# A helical minibinder on the surface of FliW

The starting design is an 88-residue helical minibinder set against FliW, a flagellar assembly factor from Bacillaceae.

Target sequence: MVIQTKYHGEMNLDEKEVLHFPSGIPGFLEEKKFVLVPLDHNSPFVILQSIRSADLGFVVVNPFDFTQEYEFKLSDGEKERLQIEDNFSISVYTILTLKEPFEESTVNLQGPIIINENKKLAKQIILSDSTYTTKHKLFIEKTAK

Starting design: LYELLELLRELYREVLRLKREGRSVSEPIERFKESVRRVTSDRAFRERVFSLLDGLLRAVNAGSPDDVVRLYALAVGLDIYKTAKRNQ

Computed backbone of the complex, before any changes:
Amino acid sequence: MVIQTKYHGEMNLDEKEVLHFPSGIPGFLEEKKFVLVPLDHNSPFVILQSIRSADLGFVVVNPFDFTQEYEFKLSDGEKERLQIEDNFSISVYTILTLKEPFEESTVNLQGPIIINENKKLAKQIILSDSTYTTKHKLFIEKTAK
Amino acid sequence: LYELLELLRELYREVLRLKREGRSVSEPIERFKESVRRVTSDRAFRERVFSLLDGLLRAVNAGSPDDVVRLYALAVGLDIYKTAKRNQ
Repeated sequence: MVIQTKYHGEMNLDEKEVLHFPSGIPGFLEEKKFVLVPLDHNSPFVILQSIRSADLGFVVVNPFDFTQEYEFKLSDGEKERLQIEDNFSISVYTILTLKEPFEESTVNLQGPIIINENKKLAKQIILSDSTYTTKHKLFIEKTAK
Repeated sequence: LYELLELLRELYREVLRLKREGRSVSEPIERFKESVRRVTSDRAFRERVFSLLDGLLRAVNAGSPDDVVRLYALAVGLDIYKTAKRNQ
């Protein structure tokens, strides 16, 4: 299928790669279908691109690449809703907020996106019981002042 | 390796300016690549960074939005930062 994308223009993609967000994403509840499009093969950034809306693409990143202590448990209800049978088929992403200057960019550690890769089901969950911030900086400046 | 972060900020500002002016961004990108070669002989690191910089050039030439310059700069900067921390 051919779609229009925010960062890659027109793209031809395999329908099997479409991710289904039955609840949409907070703020975009009617957007139910997305695809992950890597920015670049060697980049940690991936675009969660709306199938329907060309100008809607979230920049996402694997939080475990930047925060080794990042952890959380999925509730039984969240596992059931996502039809999760084992942890090996799960992908986790966090949404990047791109800032100027680029060093001030942040990721939302409180609201990870959970993907069941086998079922192509996904949801942004909220870690309301955690101390994780929605604006975690990717760069931690050294002590230079 | 941390010295590359300052050069990356210079590259970022210059590439963004040239892109907005509709001018070629290839020269500052190649200049940054030479700085990387001077600073490190780590082949894996150099290949990743050069691949990202080539991707930046292609995206600019394809008319991608200005945010793409920030995204590629961030990607390169994170690779520098992580590699420098690993070497400590």

Helix 4 of the binder lays Leu71, Leu74 and Leu78 across a hydrophobic surface that includes the target's Leu39, Phe45, Leu98, Phe102 and Phe139. Helix 1 flanks it near the target's Glu100, Phe102 and Glu103, while helix 3 meets the target loop running from Asp40 to Ser43.

Every structure and binding effect here is computed, not measured. Each variant is made from, and compared with, the baseline, meaning the best design so far.

## Helices 1 and 4 around the target's Phe102

With Arg70Met, in helix 4, the modelled interaction gets stronger. The arginine lies against the target's Leu98 and forms a salt bridge with Glu100. Methionine gives up that bridge but fits against the target's Leu98, Lys99, Glu100 and Phe102, suggesting that flexible nonpolar packing is worth more here than the charge pair. Met70 enters the baseline.

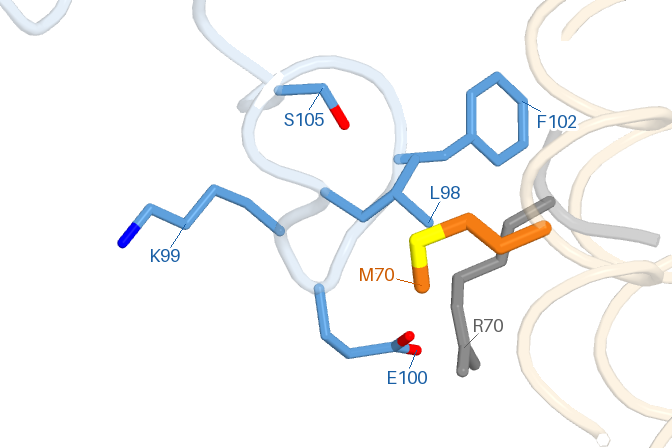
Arg70Met, with the old side chain in gray, the new one in orange, and target residues including Leu98, Glu100 and Phe102 in blue. Here and below, any dashes link polar atoms that lie close in one sampled model; the text follows the consensus of the predictions, so the two can differ.

Tyr2Trp, near the start of helix 1, leaves predicted binding about the same. Neither ring makes lasting contact with FliW, so the larger one presumably has nothing to work with. The baseline keeps Tyr2.

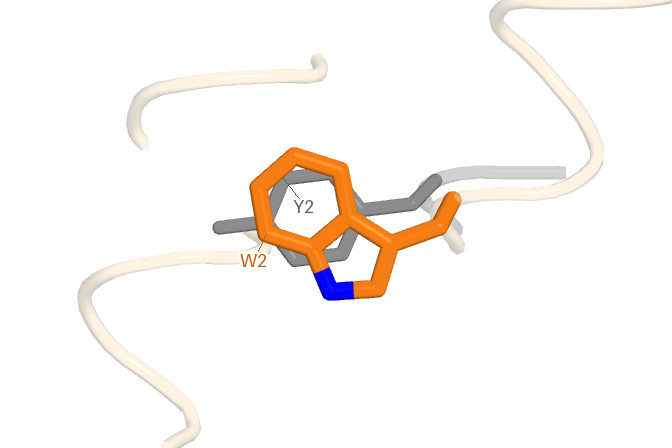
Tyr2Trp, with no target residue near enough to be drawn.

In the middle of helix 4, Leu74Phe brings no clear predicted gain or loss. Leucine sits among the target's Phe45, Leu96, Phe102 and Phe139, and phenylalanine keeps these neighbours while reaching Ser105 and Leu138. The pocket appears to accept an aromatic ring without rewarding the extra reach, and Leu74 stays.

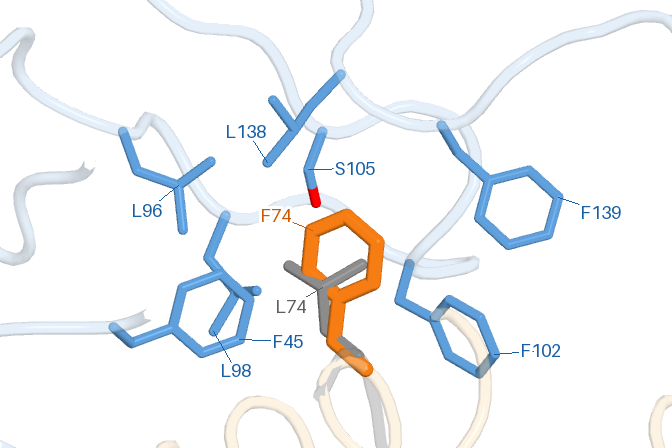
Leu74Phe among the target's Phe45, Leu96, Phe102 and Phe139.

Tyr12Phe, in helix 1, is predicted to weaken binding. The tyrosine rests against the target's Glu100 and hydrogen-bonds to it, whereas phenylalanine only grazes that residue. Since the two side chains differ by just a hydroxyl, the missing bond to the carboxylate is the likely cause. Tyr12 is retained.

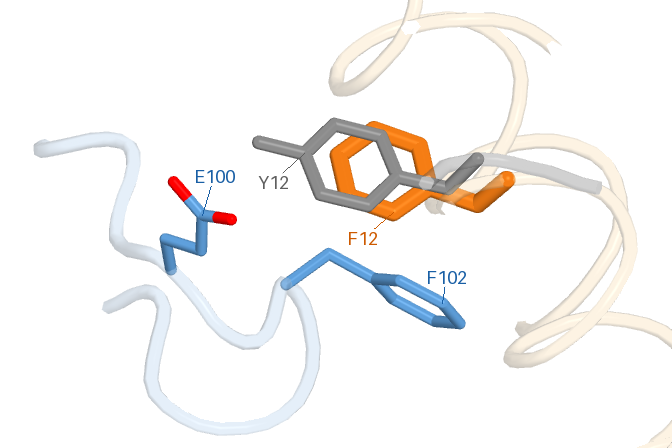
Tyr12Phe beside the target's Glu100 and Phe102.

With Leu74Trp, the modelled interface deteriorates sharply. Tryptophan reaches the same target residues as phenylalanine does, and even adds hydrogen bonds to the target's Ser105 and the backbone of Phe102, so its contacts do not explain the result. Given that phenylalanine is tolerated, the bulkier indole may exceed what the pocket holds without strain. The change is dropped.

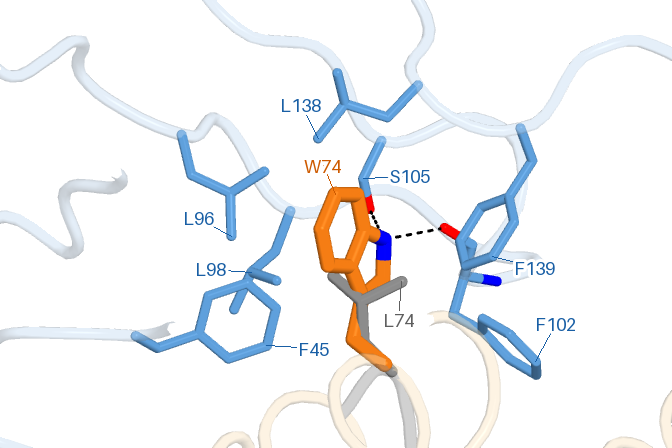
Leu74Trp with the target's Phe45, Phe102, Ser105 and Phe139.

## From the target's Tyr7 to its Phe139

Leu71Pro, in helix 4, is predicted to destabilize the complex. Leucine nestles among the target's Tyr7, Leu39, Val59 and Leu98, and proline falls short of Val59. Proline also lacks the backbone NH that a helix uses for hydrogen bonding, so local distortion may contribute, which would fit the binder's Asp67 changing how it meets the target's Tyr7. Leu71 remains.

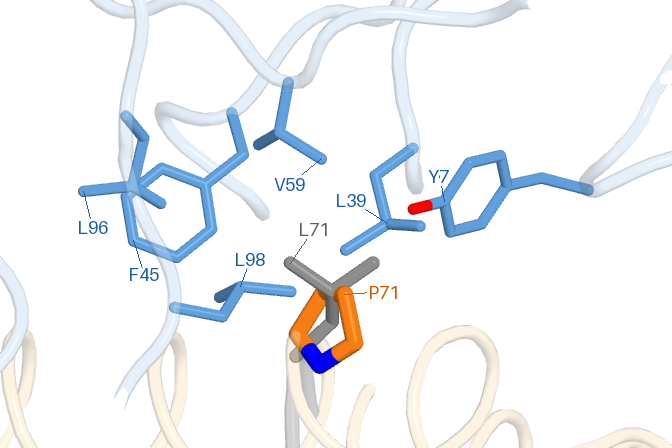
Leu71Pro facing the target's Tyr7, Leu39, Val59 and Leu98.

At the same position, Leu71Val makes little difference to the modelled interaction. Valine lets go of the target's Tyr7 but still touches Leu39, Val59 and Leu98. A smaller aliphatic side chain seems adequate as long as it covers this patch, though it does not replace leucine in the baseline.

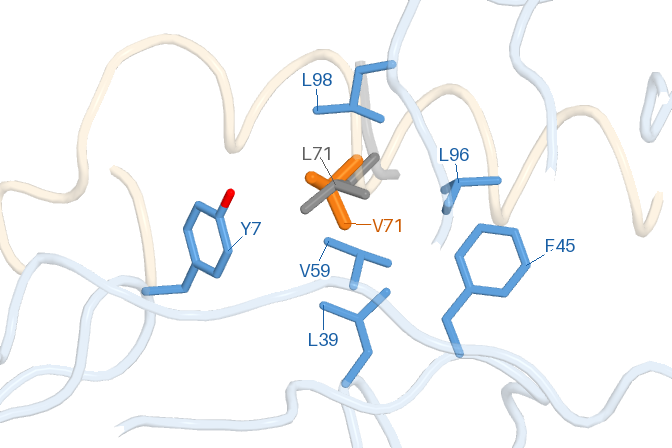
Leu71Val near the target's Tyr7, Leu39, Val59 and Leu98.

Leu8Tyr in helix 1 and Tyr81Phe in helix 4 together give a predicted loss. Binder position 8 touches the target's Phe102 before and after. Phe81 lies against the target's Phe139 and Ile140 but cannot make the tyrosine's hydrogen bond to the Ile140 backbone. That bond is a plausible cause, although the two changes cannot be separated here. Neither is kept.

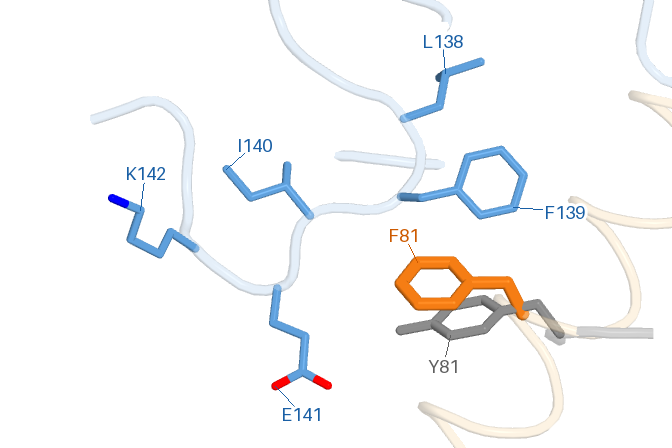
Tyr81Phe alongside the target's Leu138 through Lys142.

The modelled interaction gets weaker with Asp67Arg, early in helix 4. In the current baseline, the aspartate forms a salt bridge with the target's Lys6 and touches Tyr7 and Leu98. Arginine still hydrogen-bonds to Tyr7, but it leaves Leu98 and puts a positive charge beside Lys6. Repulsion probably accounts for the loss, and Asp67 stays.

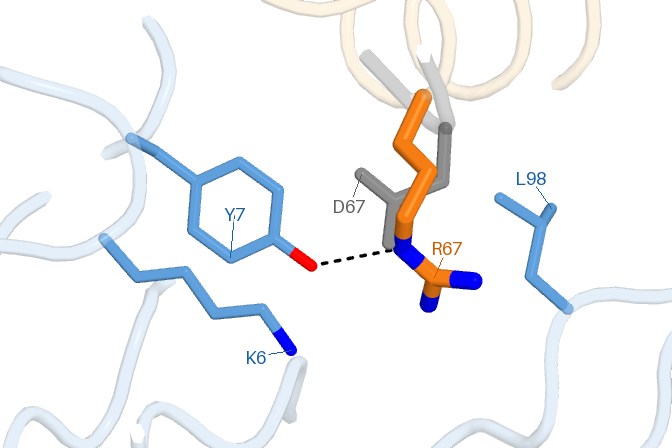
Asp67Arg next to the target's Lys6, Tyr7 and Leu98.

Pairing Leu8Asn in helix 1 with Leu78Ile in helix 4 is predicted to strengthen binding. Asn8 largely withdraws from the target's Phe102. Ile78 keeps the target's Phe66, Leu138 and Phe139 but loses Phe45, which the binder's Leu71 now touches. These contacts offer no obvious reason for the gain, and this variant alone cannot assign it to either change. Both are carried forward.

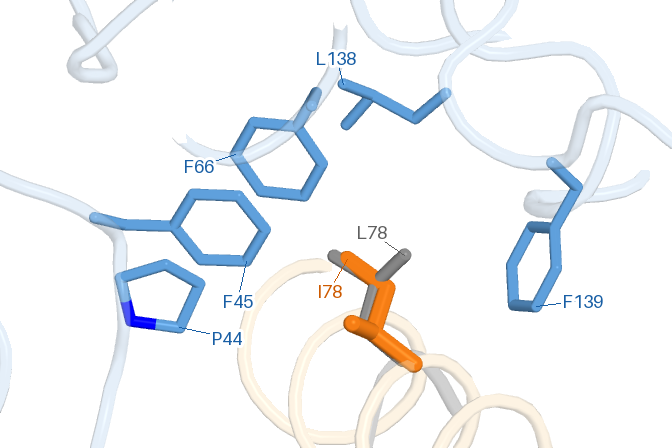
Leu78Ile among the target's Phe45, Phe66, Leu138 and Phe139.

## The polar edges: the target's Asp40 loop and Glu103

With Ala75Ser, in helix 4, the modelled interface improves. Alanine touches the target's Phe45, while serine instead meets the target's Ser43 and hydrogen-bonds to it. This position borders a polar loop, where a hydroxyl can apparently find a partner at little cost in space. The binder's Lys82 also gains a hydrogen bond to the backbone of the target's Asp65. Ser75 joins the baseline.

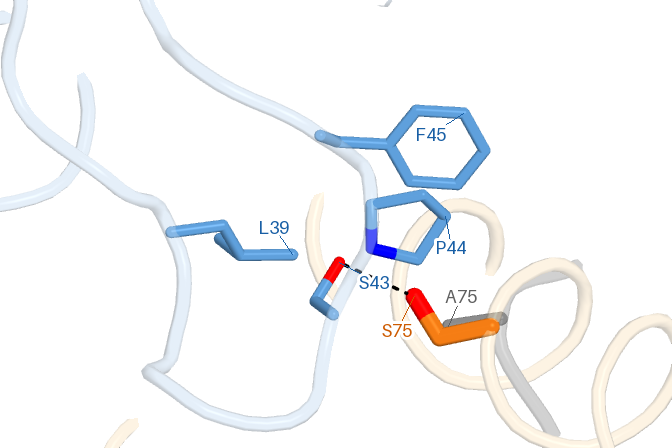
Ala75Ser beside the target's Ser43, Pro44 and Phe45.

Arg9Lys, in helix 1, is predicted to be roughly neutral. Lysine reproduces the arginine's contacts with the target's Phe102 and Glu103, including the salt bridge to the latter, as one might expect of a swap between long, positive side chains. The baseline keeps Arg9.

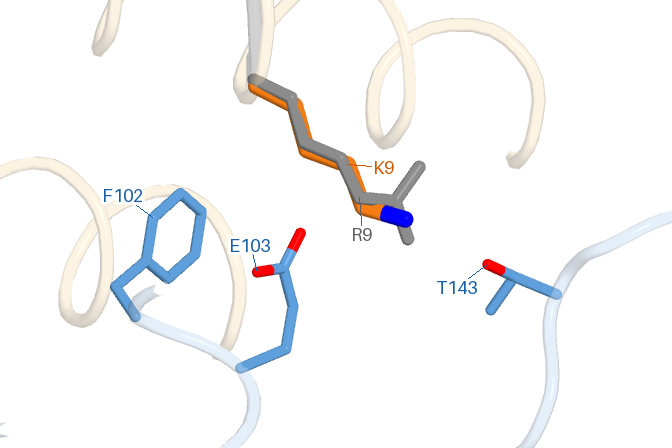
Arg9Lys near the target's Phe102 and Glu103.

Leu5Met in helix 1, combined with Tyr72Glu in helix 4, produces a large predicted loss. Met5 touches the target's Phe139 just as leucine does. Tyr72 covers the target's Leu39 and hydrogen-bonds to Asp40, whereas glutamate gives up both interactions and sets its negative charge near Asp40. That makes Glu72 the likelier cause, though it is not tested alone. Both changes are discarded.

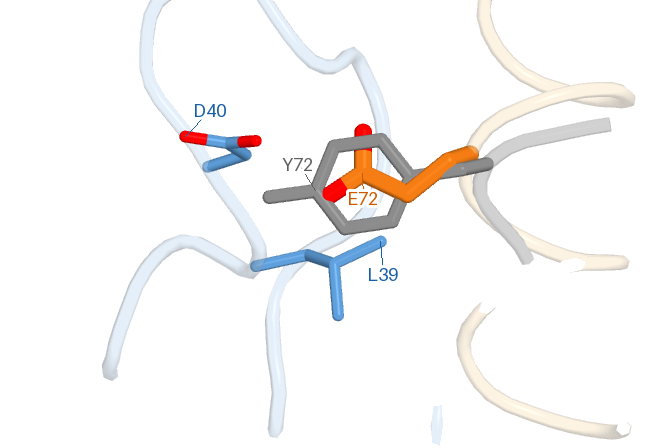
Tyr72Glu facing the target's Leu39 and Asp40.

Reversing a charge in helix 1 with Arg9Glu leaves the modelled interaction about as strong as before. Glutamate still touches the target's Phe102, but the salt bridge to Glu103 gives way to a pairing of like charges. The bridge therefore seems to contribute little, perhaps because water screens charges at this edge. Arg9 stays.

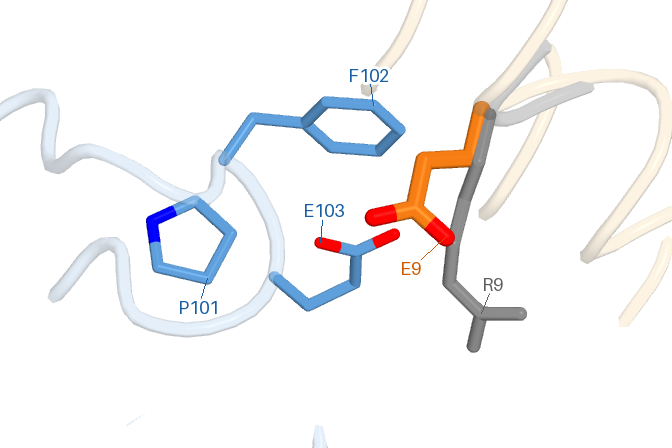
Arg9Glu with the target's Pro101, Phe102 and Glu103.

## Along the face of helix 4

Ile78Leu restores the starting residue, and predicted binding hardly moves. Leucine regains the target's Phe45 while holding Phe66, Leu138 and Phe139. Either isomer appears to serve, which hints that the earlier paired gain owes more to Leu8Asn, although Ser75 has since altered the background. The baseline retains Ile78.

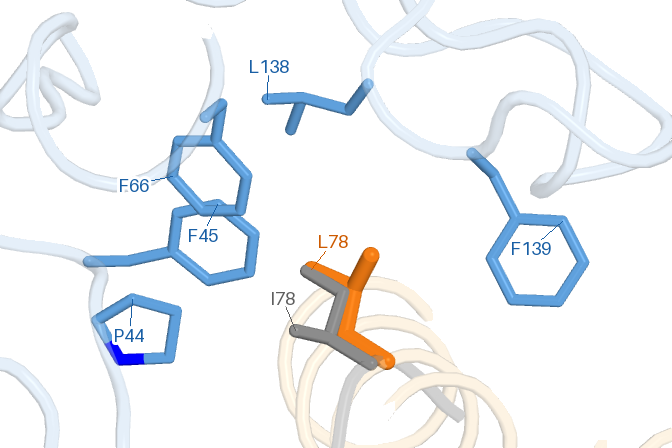
Ile78Leu amid the target's Phe45, Phe66, Leu138 and Phe139.

The modelled interface deteriorates with Leu71Tyr. Tyrosine keeps the target's Tyr7, Val59 and Leu98 and picks up Leu96, but it loses Leu39 and Phe45. Since valine is tolerated here, the site seems to suit a compact, branched side chain better than a long ring with a polar tip. Leu71 is kept.

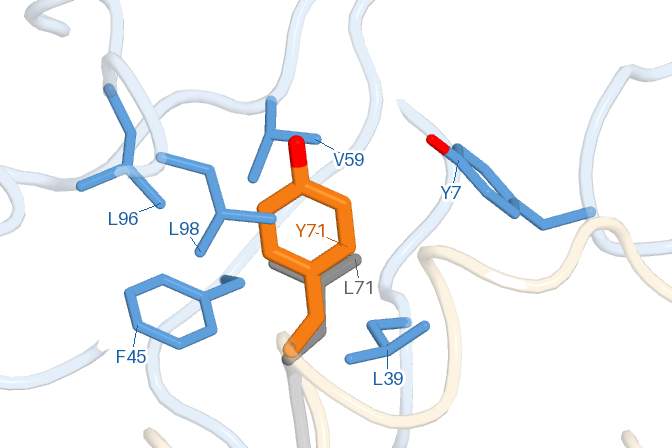
Leu71Tyr surrounded by the target's Tyr7, Leu39, Phe45, Val59, Leu96 and Leu98.

Ser75Arg and Lys85Met, both in helix 4, are together predicted to destabilize the complex greatly. Binder position 85 has no persistent target contact in either form. Arg75 loses the hydrogen bond to the target's Ser43 and lies against Pro44 and Phe45, while helix 3 loses contacts with the target's Asp40 and Asn42. The long arginine may crowd this loop, though a role for Met85 cannot be excluded. Neither change is adopted.

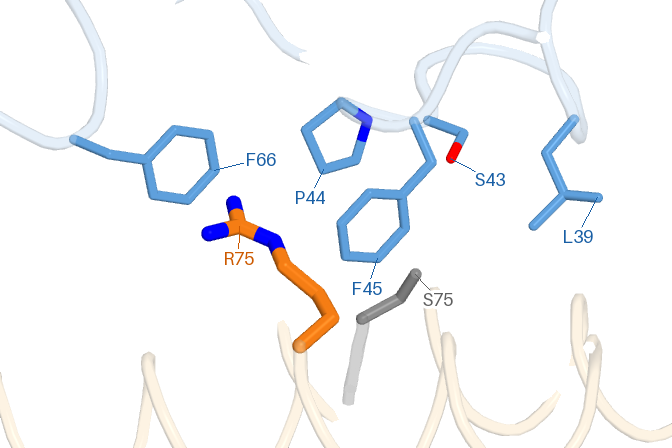
Ser75Arg near the target's Ser43, Pro44 and Phe45.

Asp67Ser has no appreciable effect on predicted binding. In this baseline, the aspartate rests against the target's Tyr7 and Leu98, and serine trades that packing for a hydrogen bond to Tyr7. Read alongside Asp67Arg, this suggests that a negative charge is optional here, while a long, positive side chain is unwelcome. Asp67 remains.

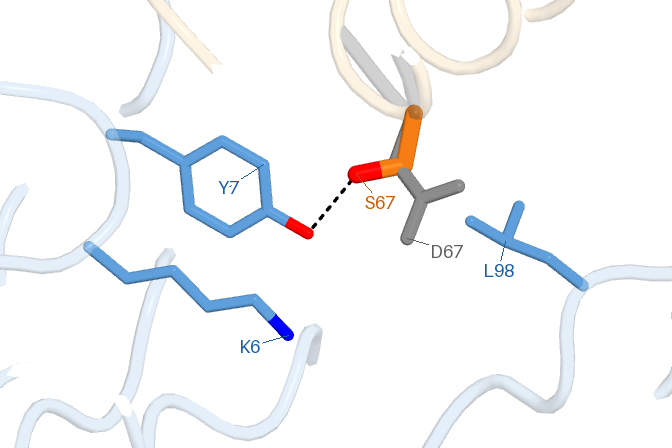
Asp67Ser beside the target's Lys6, Tyr7 and Leu98.

With Val68Thr and Tyr72Ile together, the modelled interaction gets much weaker. Thr68 keeps little of the valine's contact with the target's Tyr7. Ile72 only brushes the target's Leu39 and loses both the packing and the hydrogen bond with Asp40. Either change could contribute, but the parallel with the Glu72 variant points toward the missing tyrosine. The baseline is unchanged.

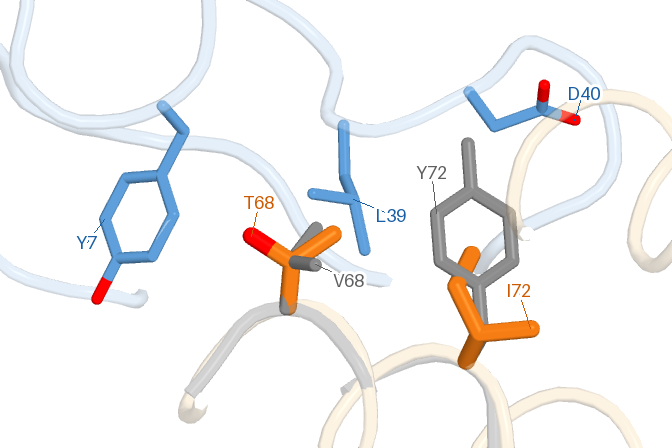
Tyr72Ile and Val68Thr with the target's Tyr7, Leu39 and Asp40.

## The interface as a whole

The best design overall carries Leu8Asn, Arg70Met, Ala75Ser and Leu78Ile. It shows a large predicted gain over the start, and its interface is modelled with confidence.

Final design: LYELLELNRELYREVLRLKREGRSVSEPIERFKESVRRVTSDRAFRERVFSLLDGLLRAVNAGSPDDVVMLYALSVGIDIYKTAKRNQ

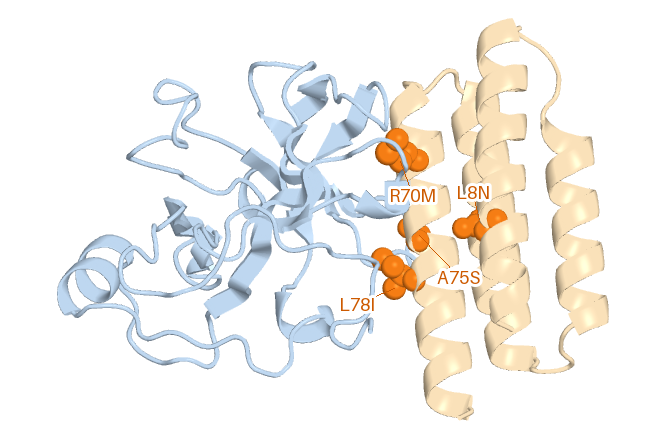
The whole final complex, with the target in pale blue, the binder in pale orange and the side chains that differ from the start as orange spheres.

The predictions favor a binder whose helix 4 covers FliW's hydrophobic surface with medium-sized nonpolar side chains. That means methionine at binder position 70, by the target's Leu98 and Phe102, followed by leucine or valine at 71, leucine or phenylalanine at 74, and isoleucine or leucine at 78.

Around this core, they favor hydroxyl groups with a partner: the binder's Tyr12 with the target's Glu100, and its Ser75 with the target's Ser43. The binder's Tyr72, against the target's Leu39 and Asp40, also looks worth keeping, as do its Tyr81 and Asn8, though the evidence for these comes from paired changes. Charge at binder position 9 and ring size at position 2 appear to matter little.

On the binder, the predictions disfavor proline or tyrosine at 71, tryptophan at 74, and arginine at 67, next to the target's Lys6. With less certainty, they also argue against a negative charge at 72 and a bulky side chain at 75.